Changing a nanobody step by step against a DUF493 protein

The target was a DUF493 domain-containing protein from a Lentisphaerota bacterium.

Target sequence: MQPFAIDEAEVYPATHHFRIIITAGSASRGAIEALLADFTVASPLQAGHASAGGRYQSLQVAVHLPCRADHLRLDQALRAIKGVRILL

Starting nanobody binder, numbered sequentially along its chain: QVQLVEYGGGSVQAGGYLRLSCVASGSLSRFLIMGWYRQAPGKERELVASIFINGNTDYADSVKGRFTISRDNAKNTVYLQMNSLKPEDTAVYYCAAELIDGFGPEYWGQGTQVTVSS

Structure prediction before any mutation:
Amino acid sequence: MQPFAIDEAEVYPATHHFRIIITAGSASRGAIEALLADFTVASPLQAGHASAGGRYQSLQVAVHLPCRADHLRLDQALRAIKGVRILL
Amino acid sequence: QVQLVEYGGGSVQAGGYLRLSCVASGSLSRFLIMGWYRQAPGKERELVASIFINGNTDYADSVKGRFTISRDNAKNTVYLQMNSLKPEDTAVYYCAAELIDGFGPEYWGQGTQVTVSS
Repeated sequence: MQPFAIDEAEVYPATHHFRIIITAGSASRGAIEALLADFTVASPLQAGHASAGGRYQSLQVAVHLPCRADHLRLDQALRAIKGVRILL
Repeated sequence: QVQLVEYGGGSVQAGGYLRLSCVASGSLSRFLIMGWYRQAPGKERELVASIFINGNTDYADSVKGRFTISRDNAKNTVYLQMNSLKPEDTAVYYCAAELIDGFGPEYWGQGTQVTVSS
């Protein structure tokens, strides 16, 4: 096994806070919730401020990630959801 | 803390063009979303075009194919190129932005008048 530049045990497990900007009223929220069912959610998906004249909705969620592989899997899957305009 | 100033408004004949500029008081990397909105007298403000920090753009159906939003990070400026202008495009155009934090208020410019005469 090739060693990592950073010891994964020192970074993971970790709780990561995702901020997700979606098109308001889109099916994206439901898709995000369905995806999150496969993960350990530390703080539930919550709506934040609507922005840009109400066309976009900010969502927040905290997810417990046991390892880098799970982090990358979640990040990639979130970015692939239609209606997700940006993931932070 | 955030200042946005619009430039480039004016009067043109139908079929003409204008380019609006929105100059921010600092780096555009602070903004998650920037956009152009317009409000005609007696009408609600409507989104015209948005540009996200990742480069994604959105347009109102009424302007698709005629308007283009872009940015120049070196000049802290967002542009709206408006081609094939119609009298129904007459409005006050506002630049707006939301910080990357995503939970603060939207910041707005003072607006610039665009008038398209037939």

All structures and binding effects described here were computed rather than measured.

The first step combined I100->D and D101->W in the binder's CDR3, and predicted binding ended up worse. Both original residues had hydrogen-bonded through their backbones to the target's R19. The variant had no reliable bound position, so neither change could be singled out, and the starting design was kept.

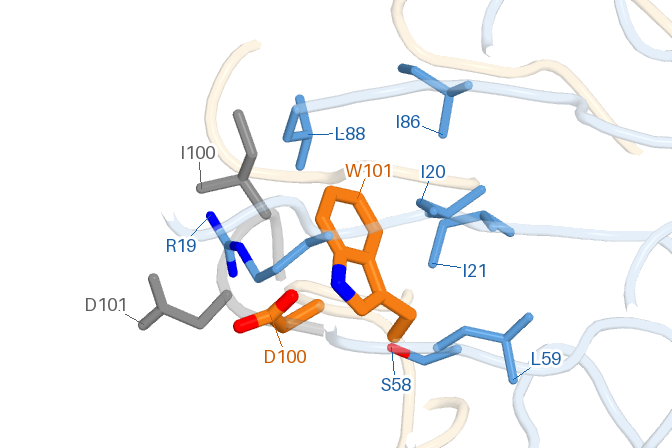
I100->D and D101->W overlaid on the earlier pose near target R19, I21 and L88, with old side chains gray, new ones orange and target residues blue. In every panel, a dashed line is a polar contact in that particular model; only those that persist from model to model count as bonds in the text.

Together, I33->L in CDR1 and E106->Q in CDR3 made predicted binding stronger. L33 lay against the target's Y56, as isoleucine had. Q106 gave up glutamate's packing and hydrogen bond at target A52, and the binder's F103 lost touch with target R19. These contacts did not explain the gain or show which change caused it. Both were carried forward.

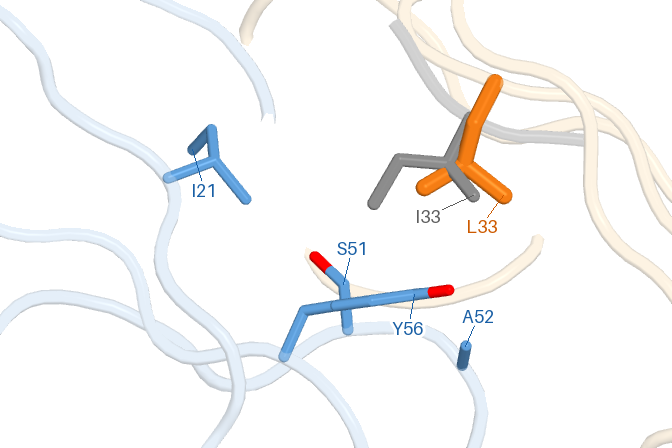
I33->L with target I21, S51, A52 and Y56.

With D101->Y, computed affinity declined from that of the best design so far. The binder's D101 now only grazed the target's R19, yet tyrosine left the complex without a dependable model. Perhaps an aromatic ring suited this loop poorly, or the negative charge near arginine had helped. Aspartate stayed.

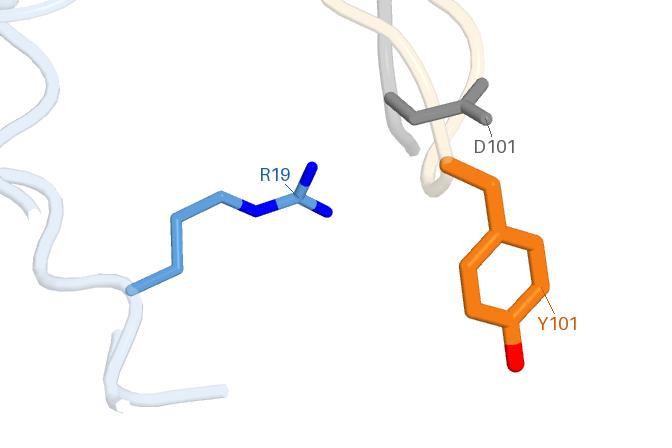
D101->Y beside target R19.

Within the binder's CDR2, I53->L greatly increased predicted affinity. Isoleucine had packed against the target's I86, whereas leucine hardly reached it, and the binder's L32 picked up packing with target L88. Moving the side chain's branch away from the backbone may have let the neighboring loops settle better. This became the best design so far.

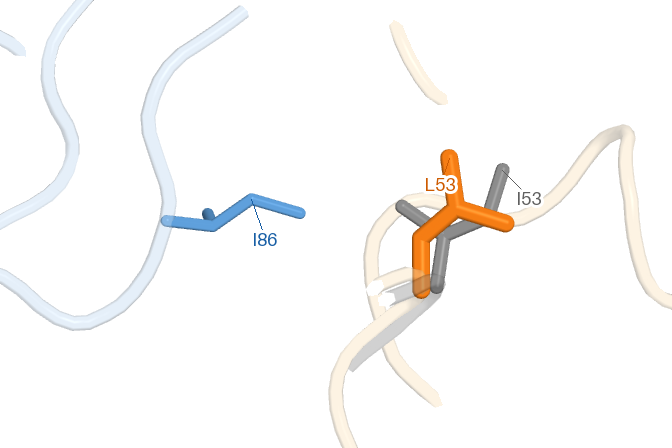
I53->L beside target I86.

As for D58->F in CDR2, the binder was predicted to bind far worse. D58 had packed against the target's Y56, hydrogen-bonded to it and formed a salt bridge with target R85. Phenylalanine could supply neither polar interaction, which probably explained why no convincing complex emerged. The change was dropped.

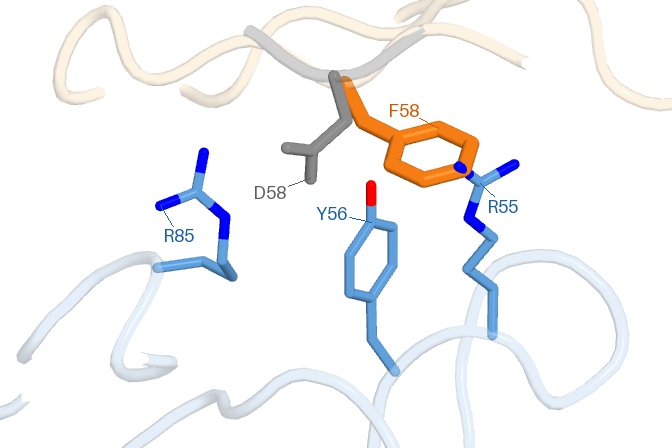
D58->F overlaid on the earlier pose, with target R55, Y56 and R85.

Pairing L33->Y with N54->G made modelled binding much weaker. The binder's L33 had rested on target Y56, while its N54 had packed on target I86 and hydrogen-bonded to the backbone of R85. The variant's placement was uncertain. Crowding by tyrosine or loss of the asparagine side chain could each have been responsible, and neither change was kept.

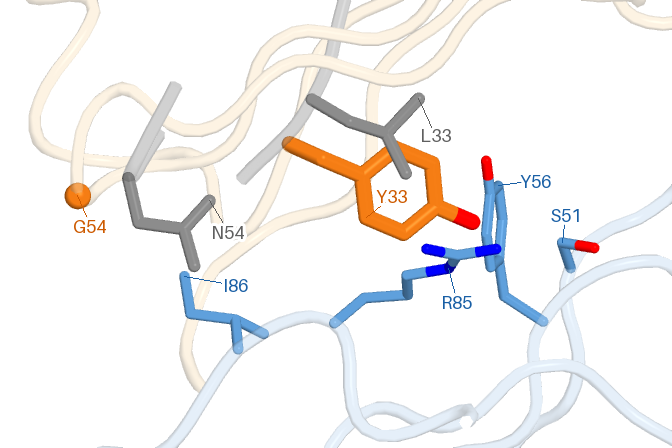
L33->Y and N54->G with target S51, Y56, R85 and I86.

Predicted affinity fell far below the best design so far with G104->M in CDR3. Glycine had only brushed the target's A50 and A52. Methionine packed on target H49 and the binder's Q106 reached A52, but the binder's E98 lost its hydrogen bond to target S51. The loop may have needed glycine's small size or flexibility more than extra packing, and G104 was retained.

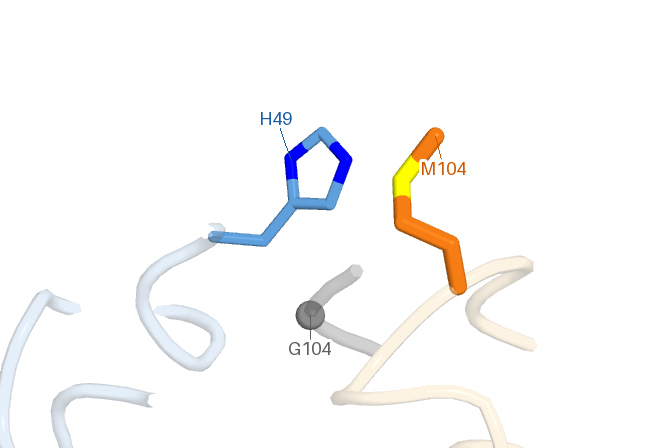
G104->M near target H49, with the old binder overlaid on the new pose.

The E98->H change in the binder's CDR3 sharply decreased its expected affinity. Glutamate had packed on the target's S51 and hydrogen-bonded both to that residue and to the backbone of A52. Histidine gave no trustworthy pose, possibly because its shorter, rigid side chain could not reach those partners in the same way. It was discarded.

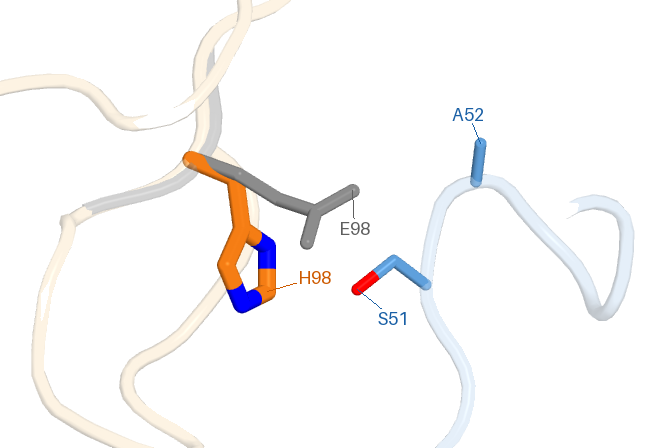
E98->H overlaid on the earlier pose, with target S51 and A52.

After D58->Y, the binder ended up binding far worse in the prediction, and the change was set aside. No reliable complex was found. Tyrosine's hydroxyl can form hydrogen bonds, but this large, neutral residue could not replace aspartate's salt bridge with the target's R85.

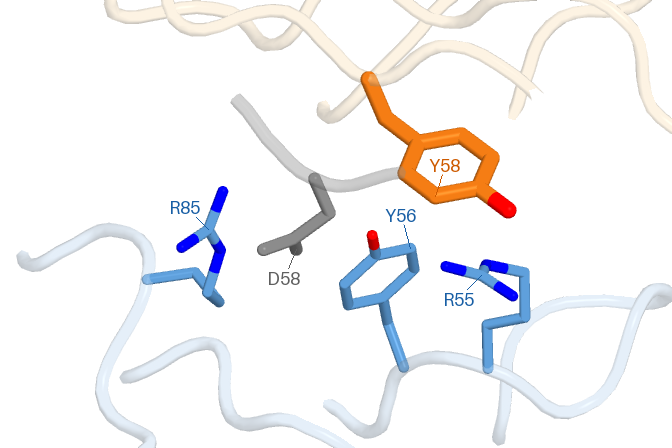
D58->Y with target R55, Y56 and R85.

D58->T made predicted binding much weaker and was not adopted. Threonine is polar and close to aspartate in size, yet the binder again lacked a well-defined position on the target. Bulk alone therefore seemed unlikely to explain the sensitivity of this site beside target Y56 and R85.

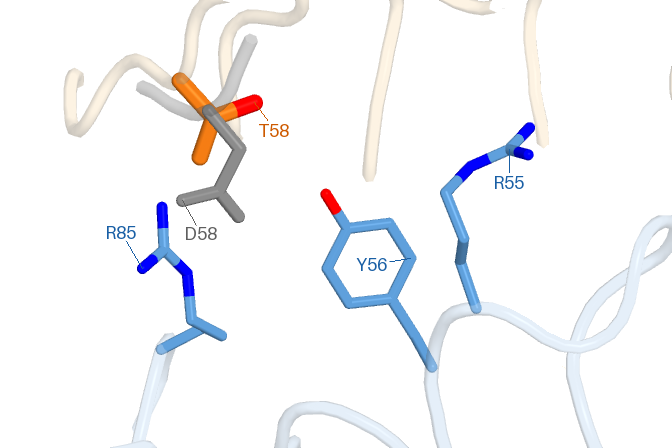
D58->T with target R55, Y56 and R85.

Computed affinity showed a steep decline with D58->I, so aspartate remained. Isoleucine might in principle have packed against the ring of target Y56, but it offered neither a hydrogen bond nor a charge to pair with R85. Its complex could not be modelled with confidence.

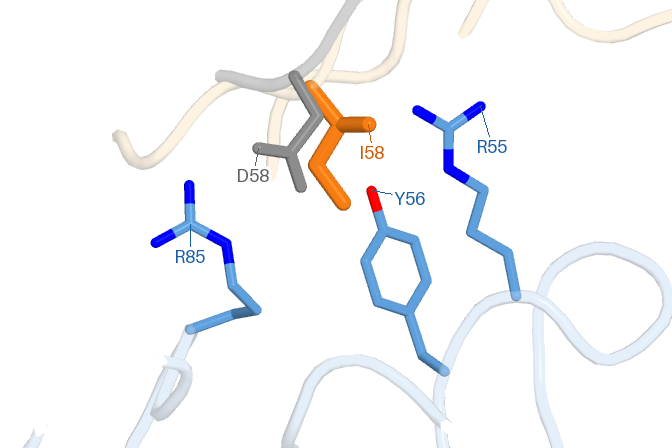
D58->I overlaid on the earlier pose, with target R55, Y56 and R85.

In the binder's CDR2, S50->K greatly decreased predicted affinity. The small serine had hydrogen-bonded to the target's Y56, and lysine yielded no credible bound arrangement. A long, positive side chain may have been too large here, or unwelcome near the target's R55 and R85. Serine was kept.

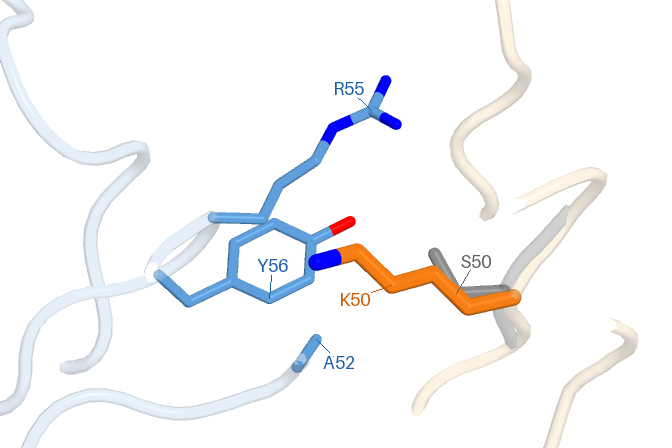
S50->K overlaid on the earlier pose, with target A52, R55 and Y56.

With L53->I in CDR2 and L99->P in CDR3, expected binding ended up far worse, and the pair was rejected. The binder's L53 had only skimmed target I86, L99 had made no lasting contact, and the variant's pose was unresolved. Restoring isoleucine undid an earlier gain, while proline may have distorted CDR3, but their effects could not be separated.

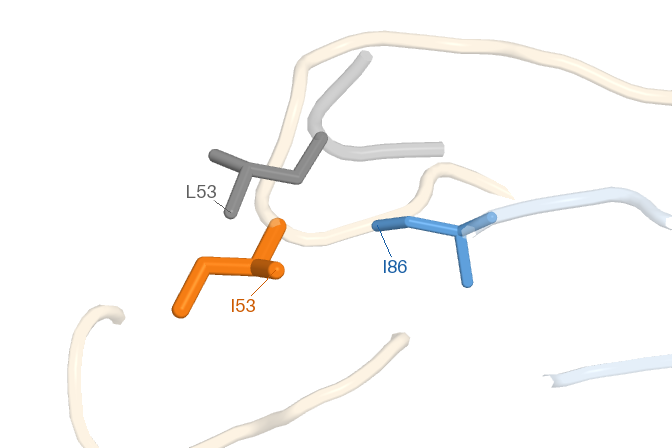
L53->I beside target I86.

N56->F in CDR2 made modelled binding much weaker. Asparagine had packed on the target's R85 and hydrogen-bonded to its backbone. Phenylalanine kept the packing, and the binder's D58 also packed on R85, but that hydrogen bond vanished, along with one from the backbone of binder T57 to R85. Packing apparently could not make up for these bonds, so N56 stayed.

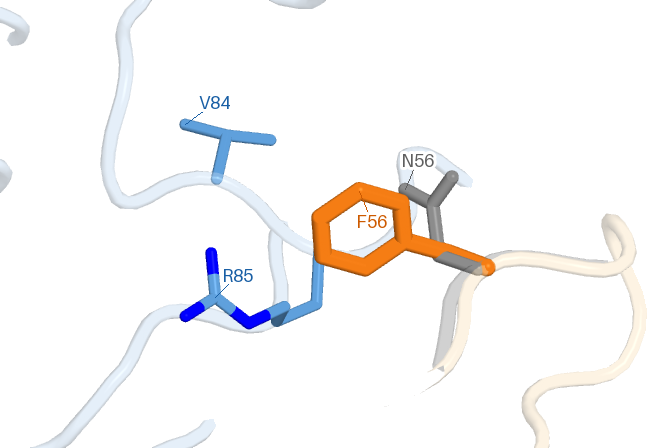
N56->F with target V84 and R85.

For Y59->S in CDR2 together with E98->I in CDR3, predicted affinity dropped far below the best design so far. The binder's Y59 had made a backbone hydrogen bond to target R55, and E98 had bonded to target S51 and A52. No dependable pose remained. Losing glutamate was a plausible cause, given the histidine result, but the serine could also have contributed. Neither was carried forward.

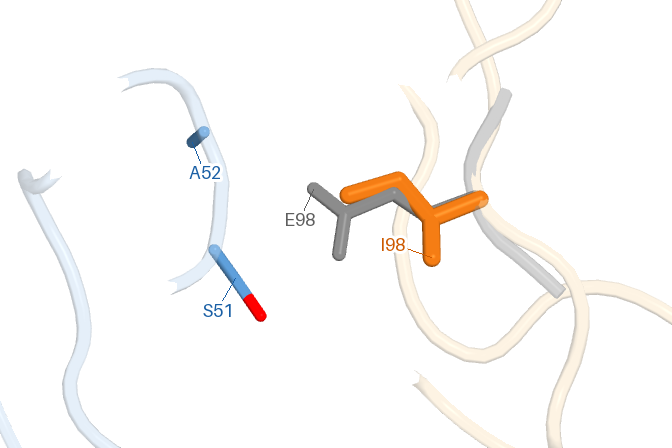
E98->I overlaid on the earlier pose, with target S51 and A52.

Within the binder, D58->S greatly decreased computed affinity and was dropped. Even this small hydrogen-bonding residue gave no convincing complex. Aromatic, aliphatic and small polar replacements had all removed the negative charge, which pointed to the salt bridge with target R85 as a likely requirement.

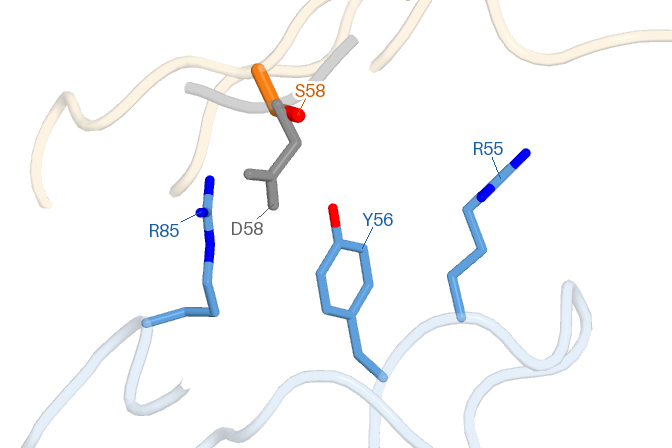
D58->S with target R55, Y56 and R85.

As for F52->L in CDR2, the binder was predicted to bind worse. Phenylalanine had spanned the target's Y56, R85 and I86, whereas leucine reached only Y56 and R85. The binder's L32 also lost I86, although its L53 gained that contact and its L33 reached target A52. The broader ring seemed to fill this surface better, and it was retained.

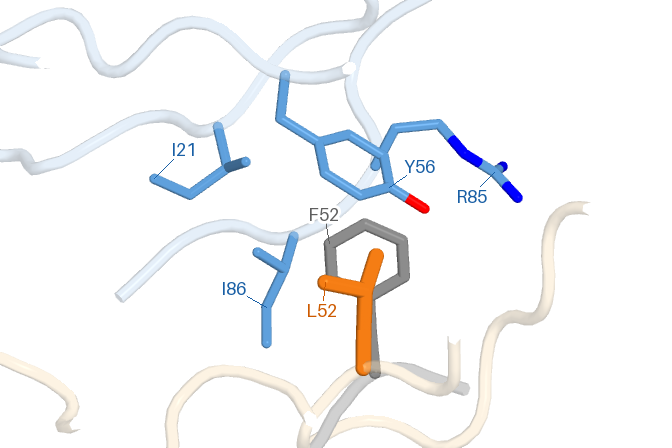
F52->L with target I21, Y56, R85 and I86.

P105->E in CDR3 made predicted binding stronger. Proline had lightly touched the target's A52, and glutamate made no persistent contact. Elsewhere, the binder's F52 gained packing on target I21, and its E98 and Q106 packed on A52, though E98 lost its hydrogen bond to S51. The benefit was probably indirect, perhaps from freeing the loop of proline's constraint. The change was kept.

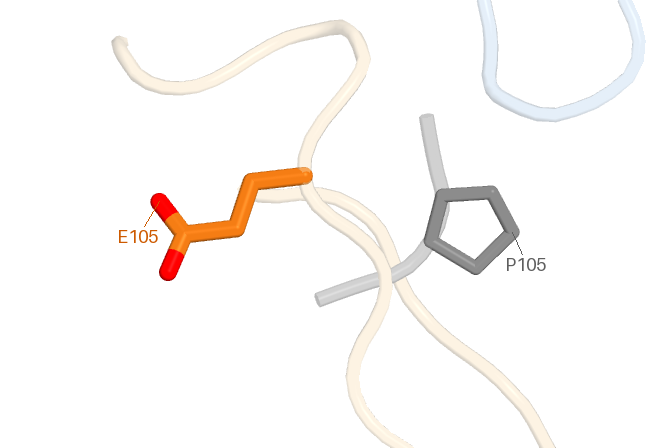
P105->E with the old binder overlaid on the new pose, and no target residue close enough to be drawn.

The best design overall carried I33->L, I53->L, P105->E and E106->Q. It had a confidently modelled interface and was predicted to bind far better than the starting nanobody.

Final sequence: QVQLVEYGGGSVQAGGYLRLSCVASGSLSRFLLMGWYRQAPGKERELVASIFLNGNTDYADSVKGRFTISRDNAKNTVYLQMNSLKPEDTAVYYCAAELIDGFGEQYWGQGTQVTVSS

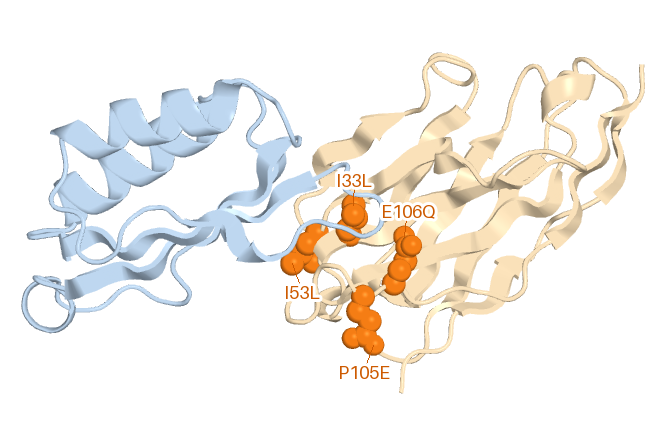
The whole final complex, with the target pale blue, the binder pale orange and side chains that differ from the start as orange spheres.

Against this target, the predictions favored a precise set of polar residues in the binder's CDR2. These were a negatively charged aspartate at 58 to engage target R85 and Y56, a small serine at 50 to bond with Y56, and asparagine at 56 to bond with the R85 backbone. The binder's N54 and the backbone of T57 also bonded to R85. In CDR3, glutamate at 98 was favored against target S51 and A52, while the backbone of I100 held target R19.

Hydrophobic binder residues supplied the rest. L32 covered target I21, I86 and L88, L33 met Y56, and framework L47 met R55. The ring of F52 spanned target I21, Y56, R85 and I86, and F103 lay across I21, A50, S51, Y56 and S58. At the margins, the predictions preferred leucine at binder position 53 and glutamate at 105, although neither made much direct contact.

The predictions argued against neutralizing the binder's D58, putting lysine at 50 or shrinking F52 to leucine, and against bulkier side chains at 56, 98, 101 and 104. They favored preserving the polar contacts around target Y56 and R85 while adjusting the loops that surround them.